Researcher: The target is the exodeoxyribonuclease 7 small subunit from the Terrabacteria group: MEKMSFEQAVARIEEIVRALEKGDAPLDTALSLFEEGTGLIKTCGKMLDEAEQKVVRLRKGADGEPEELPFDAEDAPC

The starting antibody Fv, numbered sequentially along each chain, is: VH: QVQLVESGGVVVQPGGSLRLSCAASGFDIGEYSMHWVRQAPGKGLEWVSLITGYTGTIHYSDSVKGRFTISRDNSKNSLYLQMNSLRTEDTALYYCAKSRSKFSQEGGLDAWGQGTLVTVSS VL: QSVLTQPPSASGTPGQRVTISCSGSSADSDRDNINWYQHLPGTAPKLLIYSNNKRPSGVPDRFSGSKSGTSASLAISGLQSEDEADYYCAADDVVTGEVFGGGTKLTVL

Predicted structure:
Amino acid sequence: MEKMSFEQAVARIEEIVRALEKGDAPLDTALSLFEEGTGLIKTCGKMLDEAEQKVVRLRKGADGEPEELPFDAEDAPC
Amino acid sequence: QVQLVESGGVVVQPGGSLRLSCAASGFDIGEYSMHWVRQAPGKGLEWVSLITGYTGTIHYSDSVKGRFTISRDNSKNSLYLQMNSLRTEDTALYYCAKSRSKFSQEGGLDAWGQGTLVTVSS
Amino acid sequence: QSVLTQPPSASGTPGQRVTISCSGSSADSDRDNINWYQHLPGTAPKLLIYSNNKRPSGVPDRFSGSKSGTSASLAISGLQSEDEADYYCAADDVVTGEVFGGGTKLTVL
């Protein structure tokens, strides 16, 4: 089973947000969607943290000195 | 080759219980939304339940909510439907189906099994 | 809860173009894409059209779909005897799954 990509997670979050904004879901459905969405947000945060660690490691290898890079979400793997 | 094979349909009495299985091959069941859809004799297709790919979020139609439980076992690549408190109106051919897309619930169900017949009769 | 209304039957002769309508009752139609399924009794249903007008691989281009407002249509050009089947429209519900229409039995005369 392949890992869920960052792009897949974001796309599902967007679907969930659209469904919740529509405002006609029954309460039990809305709660299930909210729980799913918050879990996906946490997953995306973890993916961004892992991408940030890879960038720092690549920078350190080139010169042996650590350097903090601005994180660029467009380059984050997902 | 994507395949879905349902099993477990039998004749049961009202109030009884039954578990349906759907064996999947050619894809990982945990990556897609998996669905149960049924067709009562002489009637059209009726959506019953789903479980979403990855997140595992579950939804039921109002007609089965509280009586049916969908589940999956990724290690066996199988989908299940536990049906309790069966009623005569649950008599139907039950299909297992796979969403077309991993990203979205949109785009319909692009693979279906042949169905398993459940008859609820006194 | 949206209801999708289809005519219960349709018919045509080989070579004819036939259309099957699918009407929704909801103003939510902007966000509800329509899929179409072919169902030959005794076989698995088959996805013919998804996202209003797209064909999966292996579906002949004589099958086409369209949607305008709350109405959708499946067109079958060059009708063949093997097209005799039940046809269902379904609205995608990104939240709770699919809502199916009542089905149309197509007879090829």

Modeller: Every structure and every effect on binding here is a computed prediction, not a measurement.

Researcher: What does heavy Tyr54Val do in CDR-H2?

Modeller: Predicted binding is greatly reduced. The tyrosine lies against target Met1, Lys3 and Met4 and hydrogen-bonds to the Glu2 backbone. With valine there is no reliable pose, perhaps because it is too small to cover that stretch.

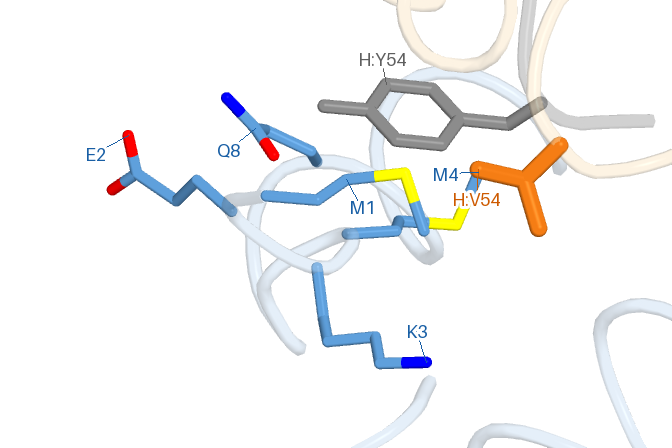
Heavy Tyr54Val, old side chain in gray and new in orange, with target Met1 to Met4 and Gln8 in blue. Here and below, any dashes link polar atoms that lie close in one sampled model; the text follows the consensus of the predictions, so the two can differ.

Researcher: And heavy Gln105Val, in CDR-H3?

Modeller: This mutant is a far better predicted binder and becomes the parent sequence. Both residues hydrogen-bond to target Glu15 through their backbone, so the contacts don't explain the gain. A compact, branched side chain may steady the loop.

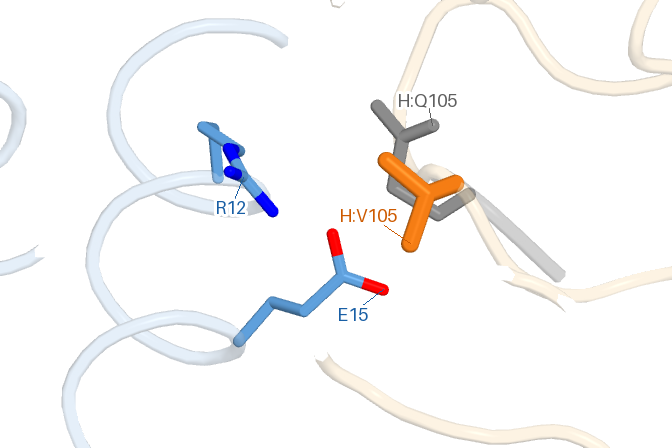
Heavy Gln105Val with target Arg12 and Glu15.

Researcher: What about heavy Val105His?

Modeller: The modelled interface deteriorates sharply. Histidine keeps the backbone bond and also rests against target Glu15, while the salt bridge to target Lys22 passes from light Asp28 to light Asp32. Fitting the ring in may disturb how the neighbouring loops sit.

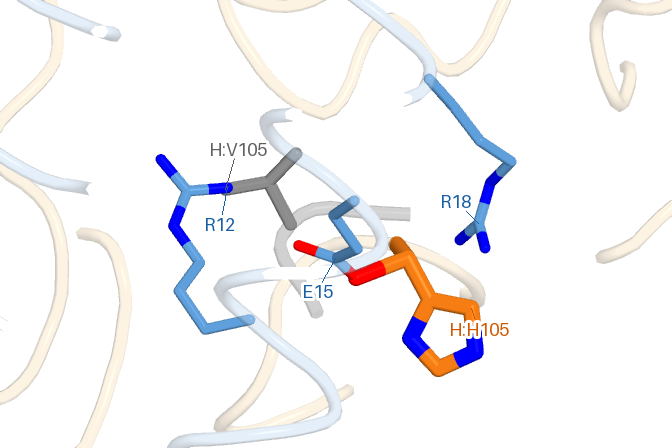
Heavy Val105His with target Arg12, Glu15 and Arg18.

Researcher: And heavy Val105Tyr?

Modeller: The predicted effect is strongly negative. Where valine allows a backbone bond to target Glu15, tyrosine gives no dependable pose, which suggests little room for a ring.

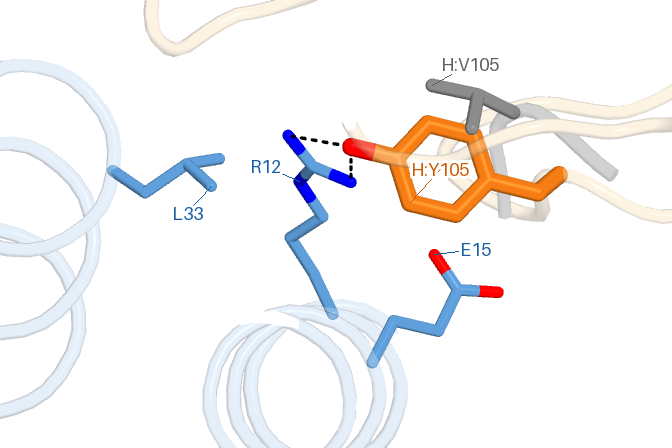
Heavy Val105Tyr with target Arg12, Glu15 and Leu33.

Researcher: How does heavy Tyr54Gln fare?

Modeller: It is a much poorer predicted binder, and its placement is uncertain. Glutamine can hydrogen-bond, but probably cannot replace the broad ring lying against the target's first residues.

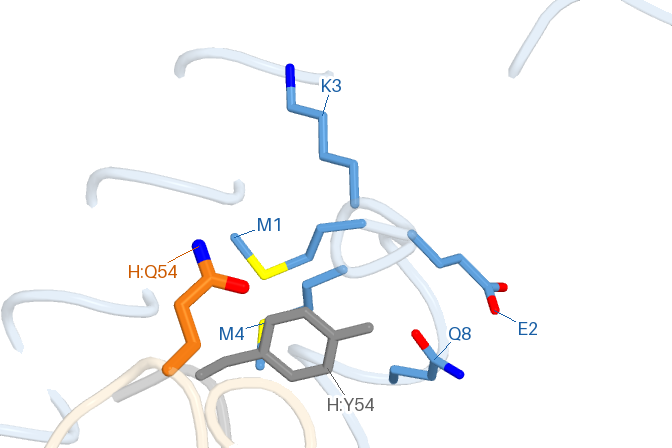
Heavy Tyr54Gln with target Met1 to Met4 and Gln8.

Researcher: What happens with heavy Lys102Met + Glu106Gln, both in CDR-H3?

Modeller: Predicted binding is severely reduced. Position 102 only grazes the target, before and after. Heavy Glu106 forms a salt bridge with target Arg18, despite sitting near the like-charged Glu15, and neutral glutamine loses it. The pose shifts, making some new contacts but taking heavy Asp28 and Glu31 off target Met1. The lost bridge may matter, though neither substitution is tested alone.

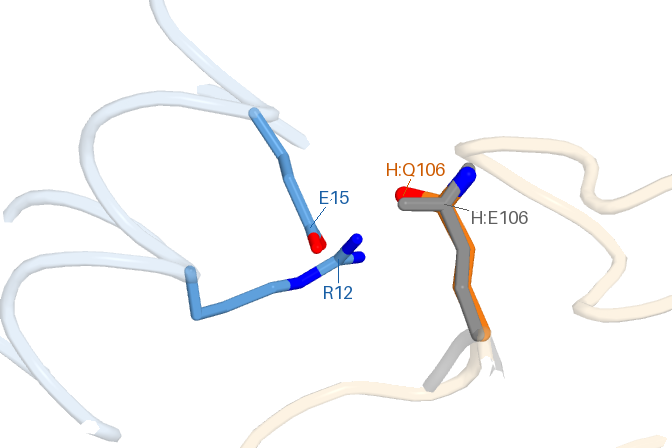
Heavy Glu106Gln with target Arg12 and Glu15, the old binder laid onto the new pose.

Researcher: And heavy Ser104His, in the same loop?

Modeller: The predicted effect is negative. Serine's hydrogen bond to target Glu15 gives way to packing against Ala11 and Glu15. The heavy Glu106 backbone gains a bond to target Glu15, while light Asp28 loses its bridge to target Lys22. Histidine may be too bulky beside this helix.

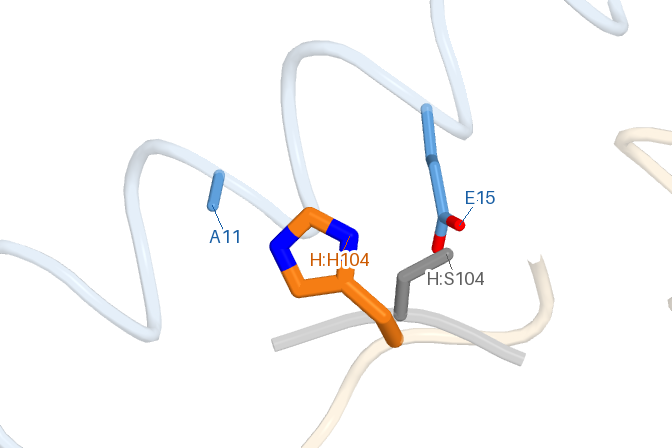
Heavy Ser104His with target Ala11 and Glu15.

Researcher: What does heavy Thr57Pro do in CDR-H2?

Modeller: It makes a far poorer predicted binder, with no trustworthy pose. Threonine hydrogen-bonds to target Glu36. Proline has neither a hydroxyl nor a backbone NH to donate, and may also distort the loop.

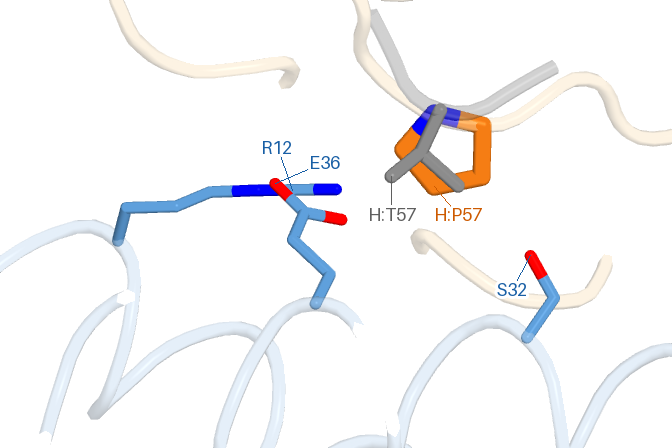
Heavy Thr57Pro with target Arg12, Ser32 and Glu36.

Researcher: How about heavy Ser104Thr?

Modeller: Predicted binding is improved, and Thr104 joins Val105 in the parent sequence. Threonine trades serine's hydrogen bond for packing against target Ala11, Arg12 and Glu15. Heavy Lys102 now meets target Gln8, and the heavy Glu106 backbone bonds to target Glu15. Salt bridges from heavy Lys65 to target Asp28 and from light Asp28 to target Lys22 are lost. An added methyl plausibly fits this helix better than histidine's ring.

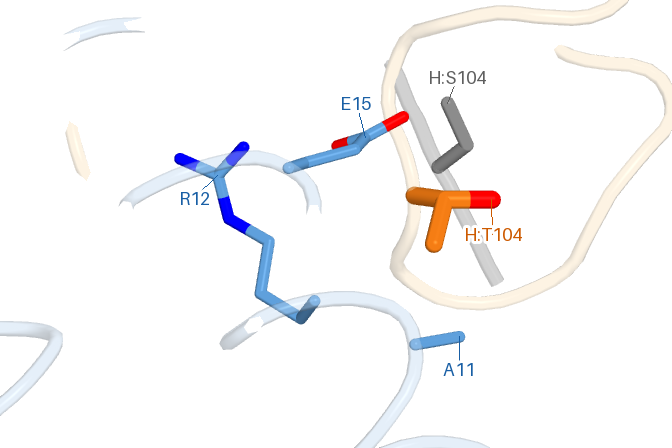
Heavy Ser104Thr with target Ala11, Arg12 and Glu15.

Researcher: And heavy Asp28Trp, in CDR-H1?

Modeller: The modelled interface deteriorates. Tryptophan still touches target Met1 but lacks aspartate's hydrogen bond to its backbone. Heavy Glu31 also loses its contact with target Met1 and its bond to the Glu2 backbone, so the large ring may displace the target's N-terminus.

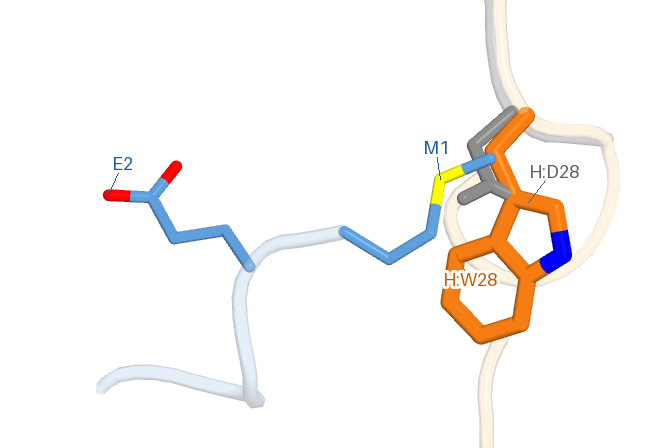
Heavy Asp28Trp with target Met1 and Glu2.

Researcher: What about heavy Glu31His + Thr52Lys?

Modeller: Predicted binding is much reduced, and the mutant cannot be placed reliably. In the parent sequence, Glu31 in CDR-H1 holds target Met1 and the Glu2 backbone, despite Glu2's like charge, while Thr52 in CDR-H2 just brushes target Arg12 and Glu36. Histidine might loosen that hold, or lysine might repel the arginine; their effects can't be separated.

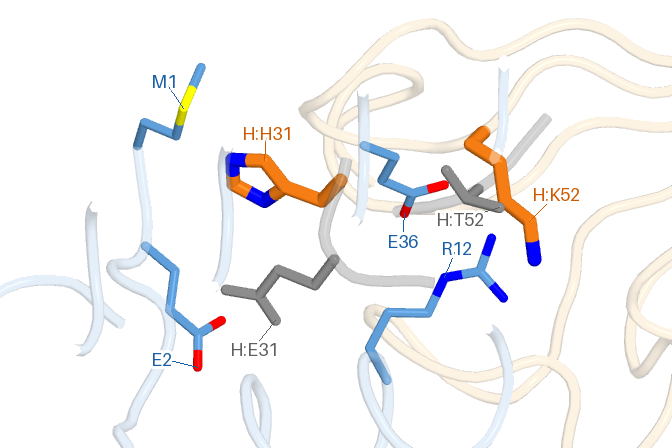
Heavy Glu31His + Thr52Lys with target Met1, Glu2, Arg12 and Glu36.

Researcher: How does heavy Val105Leu + light Asp93Asn do?

Modeller: The predicted effect is large and negative. Leucine keeps the backbone bond to target Glu15. In CDR-L3, Asp93 forms a salt bridge with target Lys22, whereas asparagine makes no lasting contact. Light Asp28 now touches that lysine, but light Val94 leaves target Arg18 and heavy Lys102 leaves target Gln8. The missing charge, the longer leucine or both could be responsible.

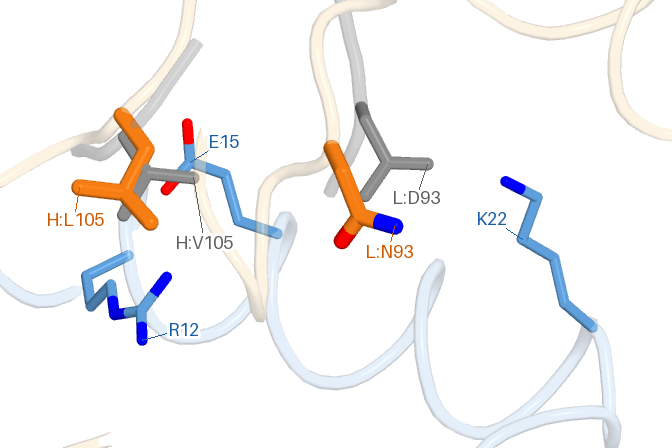
Heavy Val105Leu + light Asp93Asn with target Arg12, Glu15 and Lys22.

Researcher: And heavy Tyr54Glu?

Modeller: This is a far poorer predicted binder. Of tyrosine's partners, glutamate keeps only target Met4. Heavy Lys102 comes away from target Gln8, and heavy Phe103 from target Ala9 and Arg12. Taken with valine and glutamine, this suggests the site prefers a broad aromatic surface.

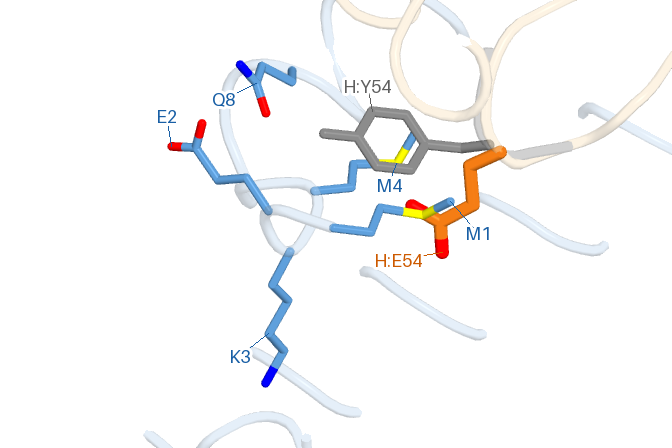
Heavy Tyr54Glu with target Met1 to Met4 and Gln8.

Researcher: What comes of heavy Asp28Tyr + His59Tyr?

Modeller: The modelled interface deteriorates badly. Tyr28 stays against target Met1 but loses the bond to its backbone. In CDR-H2, Tyr59 keeps histidine's contact with target Leu33, reaches Thr29 and hydrogen-bonds to Glu36. Although salt bridges form elsewhere, heavy Thr55 loses its hold on target Glu36, and heavy Tyr54 its bond to target Glu2. New contacts may be displacing more useful ones, but neither substitution can be singled out.

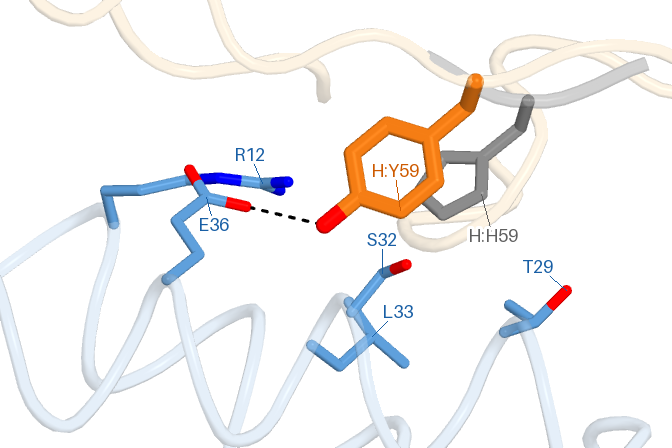
Heavy His59Tyr with target Arg12, Thr29, Ser32, Leu33 and Glu36.

Researcher: And heavy Gly30Ile + Val105Ile?

Modeller: Predicted binding is sharply reduced. Ile105 retains the backbone bond to target Glu15. In CDR-H1, Ile30 presses on target Met1, which glycine hardly reaches, but heavy Asp28 and Glu31 lose their contacts with that methionine. Crowding there is plausible, though extra bulk at 105 may also contribute.

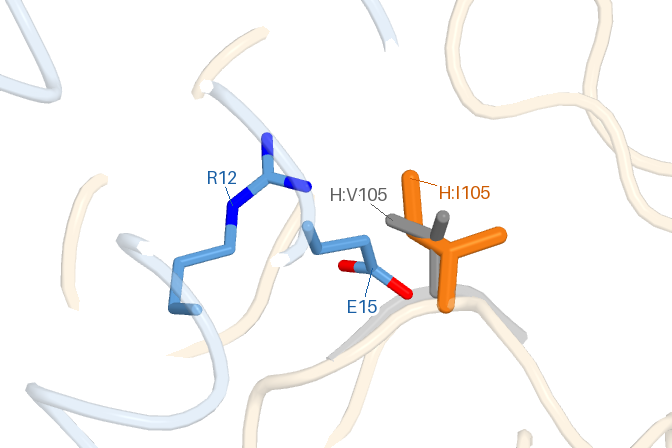
Heavy Val105Ile with target Arg12 and Glu15.

Researcher: What about heavy Tyr54Trp + Phe103Gly?

Modeller: The modelled interface improves, and both substitutions enter the parent sequence. Tryptophan keeps the bond to the target Glu2 backbone and lies against Lys3 and Met4, with Gln8 in place of Met1. In CDR-H3, Phe103 contacts target Met4, Gln8, Ala9, Arg12 and Leu40, whereas glycine only skims Arg12. Heavy Lys102 also leaves target Gln8. Removing one ring may make room for the larger one, but neither substitution alone can be credited.

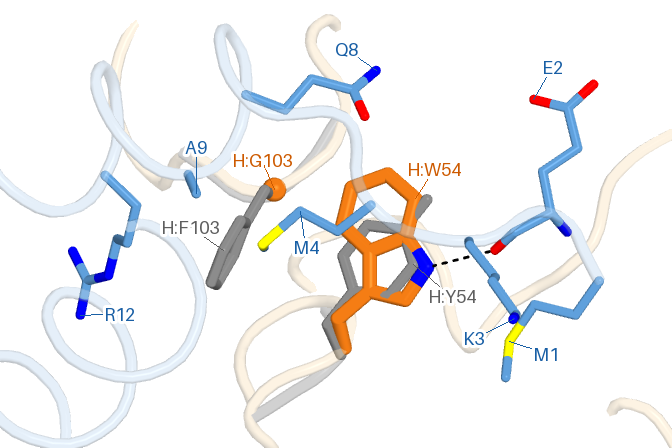
Heavy Tyr54Trp + Phe103Gly with target Met1 to Met4, Gln8, Ala9 and Arg12.

Researcher: Which mutant ranks highest overall?

Modeller: Heavy Tyr54Trp + Phe103Gly + Ser104Thr + Gln105Val, a far better predicted binder than the start, with a confidently modelled interface. Its sequence is: VH: QVQLVESGGVVVQPGGSLRLSCAASGFDIGEYSMHWVRQAPGKGLEWVSLITGWTGTIHYSDSVKGRFTISRDNSKNSLYLQMNSLRTEDTALYYCAKSRSKGTVEGGLDAWGQGTLVTVSS VL: QSVLTQPPSASGTPGQRVTISCSGSSADSDRDNINWYQHLPGTAPKLLIYSNNKRPSGVPDRFSGSKSGTSASLAISGLQSEDEADYYCAADDVVTGEVFGGGTKLTVL

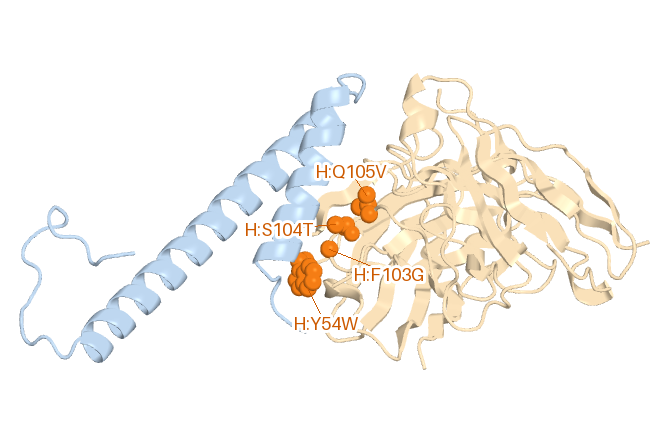
The final complex, target in pale blue and binder in pale orange, with side chains that differ from the start as orange spheres.

Researcher: So what does this target want from a binder?

Modeller: At the target's N-terminal loop, the predictions favor a large aromatic residue at heavy 54 that can also donate a hydrogen bond: tyrosine, or tryptophan paired with glycine at heavy 103. Heavy Asp28 and Glu31 hold target Met1 alongside it.

Along the target helix bearing Glu15, they favor compact, beta-branched side chains, threonine at heavy 104 and valine at heavy 105, with acidic heavy Glu106 facing target Arg18. On the other helix, heavy Thr55 and Thr57 hydrogen-bond to target Glu36, heavy His59 covers target Leu33, and heavy Lys65 pairs with target Asp28. Light Val94 and Val95 add nonpolar packing.

The predictions disfavor non-aromatic replacements at heavy 54, rings at heavy 28, 104 and 105, and proline at heavy 57. Neutralizing heavy Glu106 or light Asp93 also looks risky, though that evidence comes only from paired substitutions.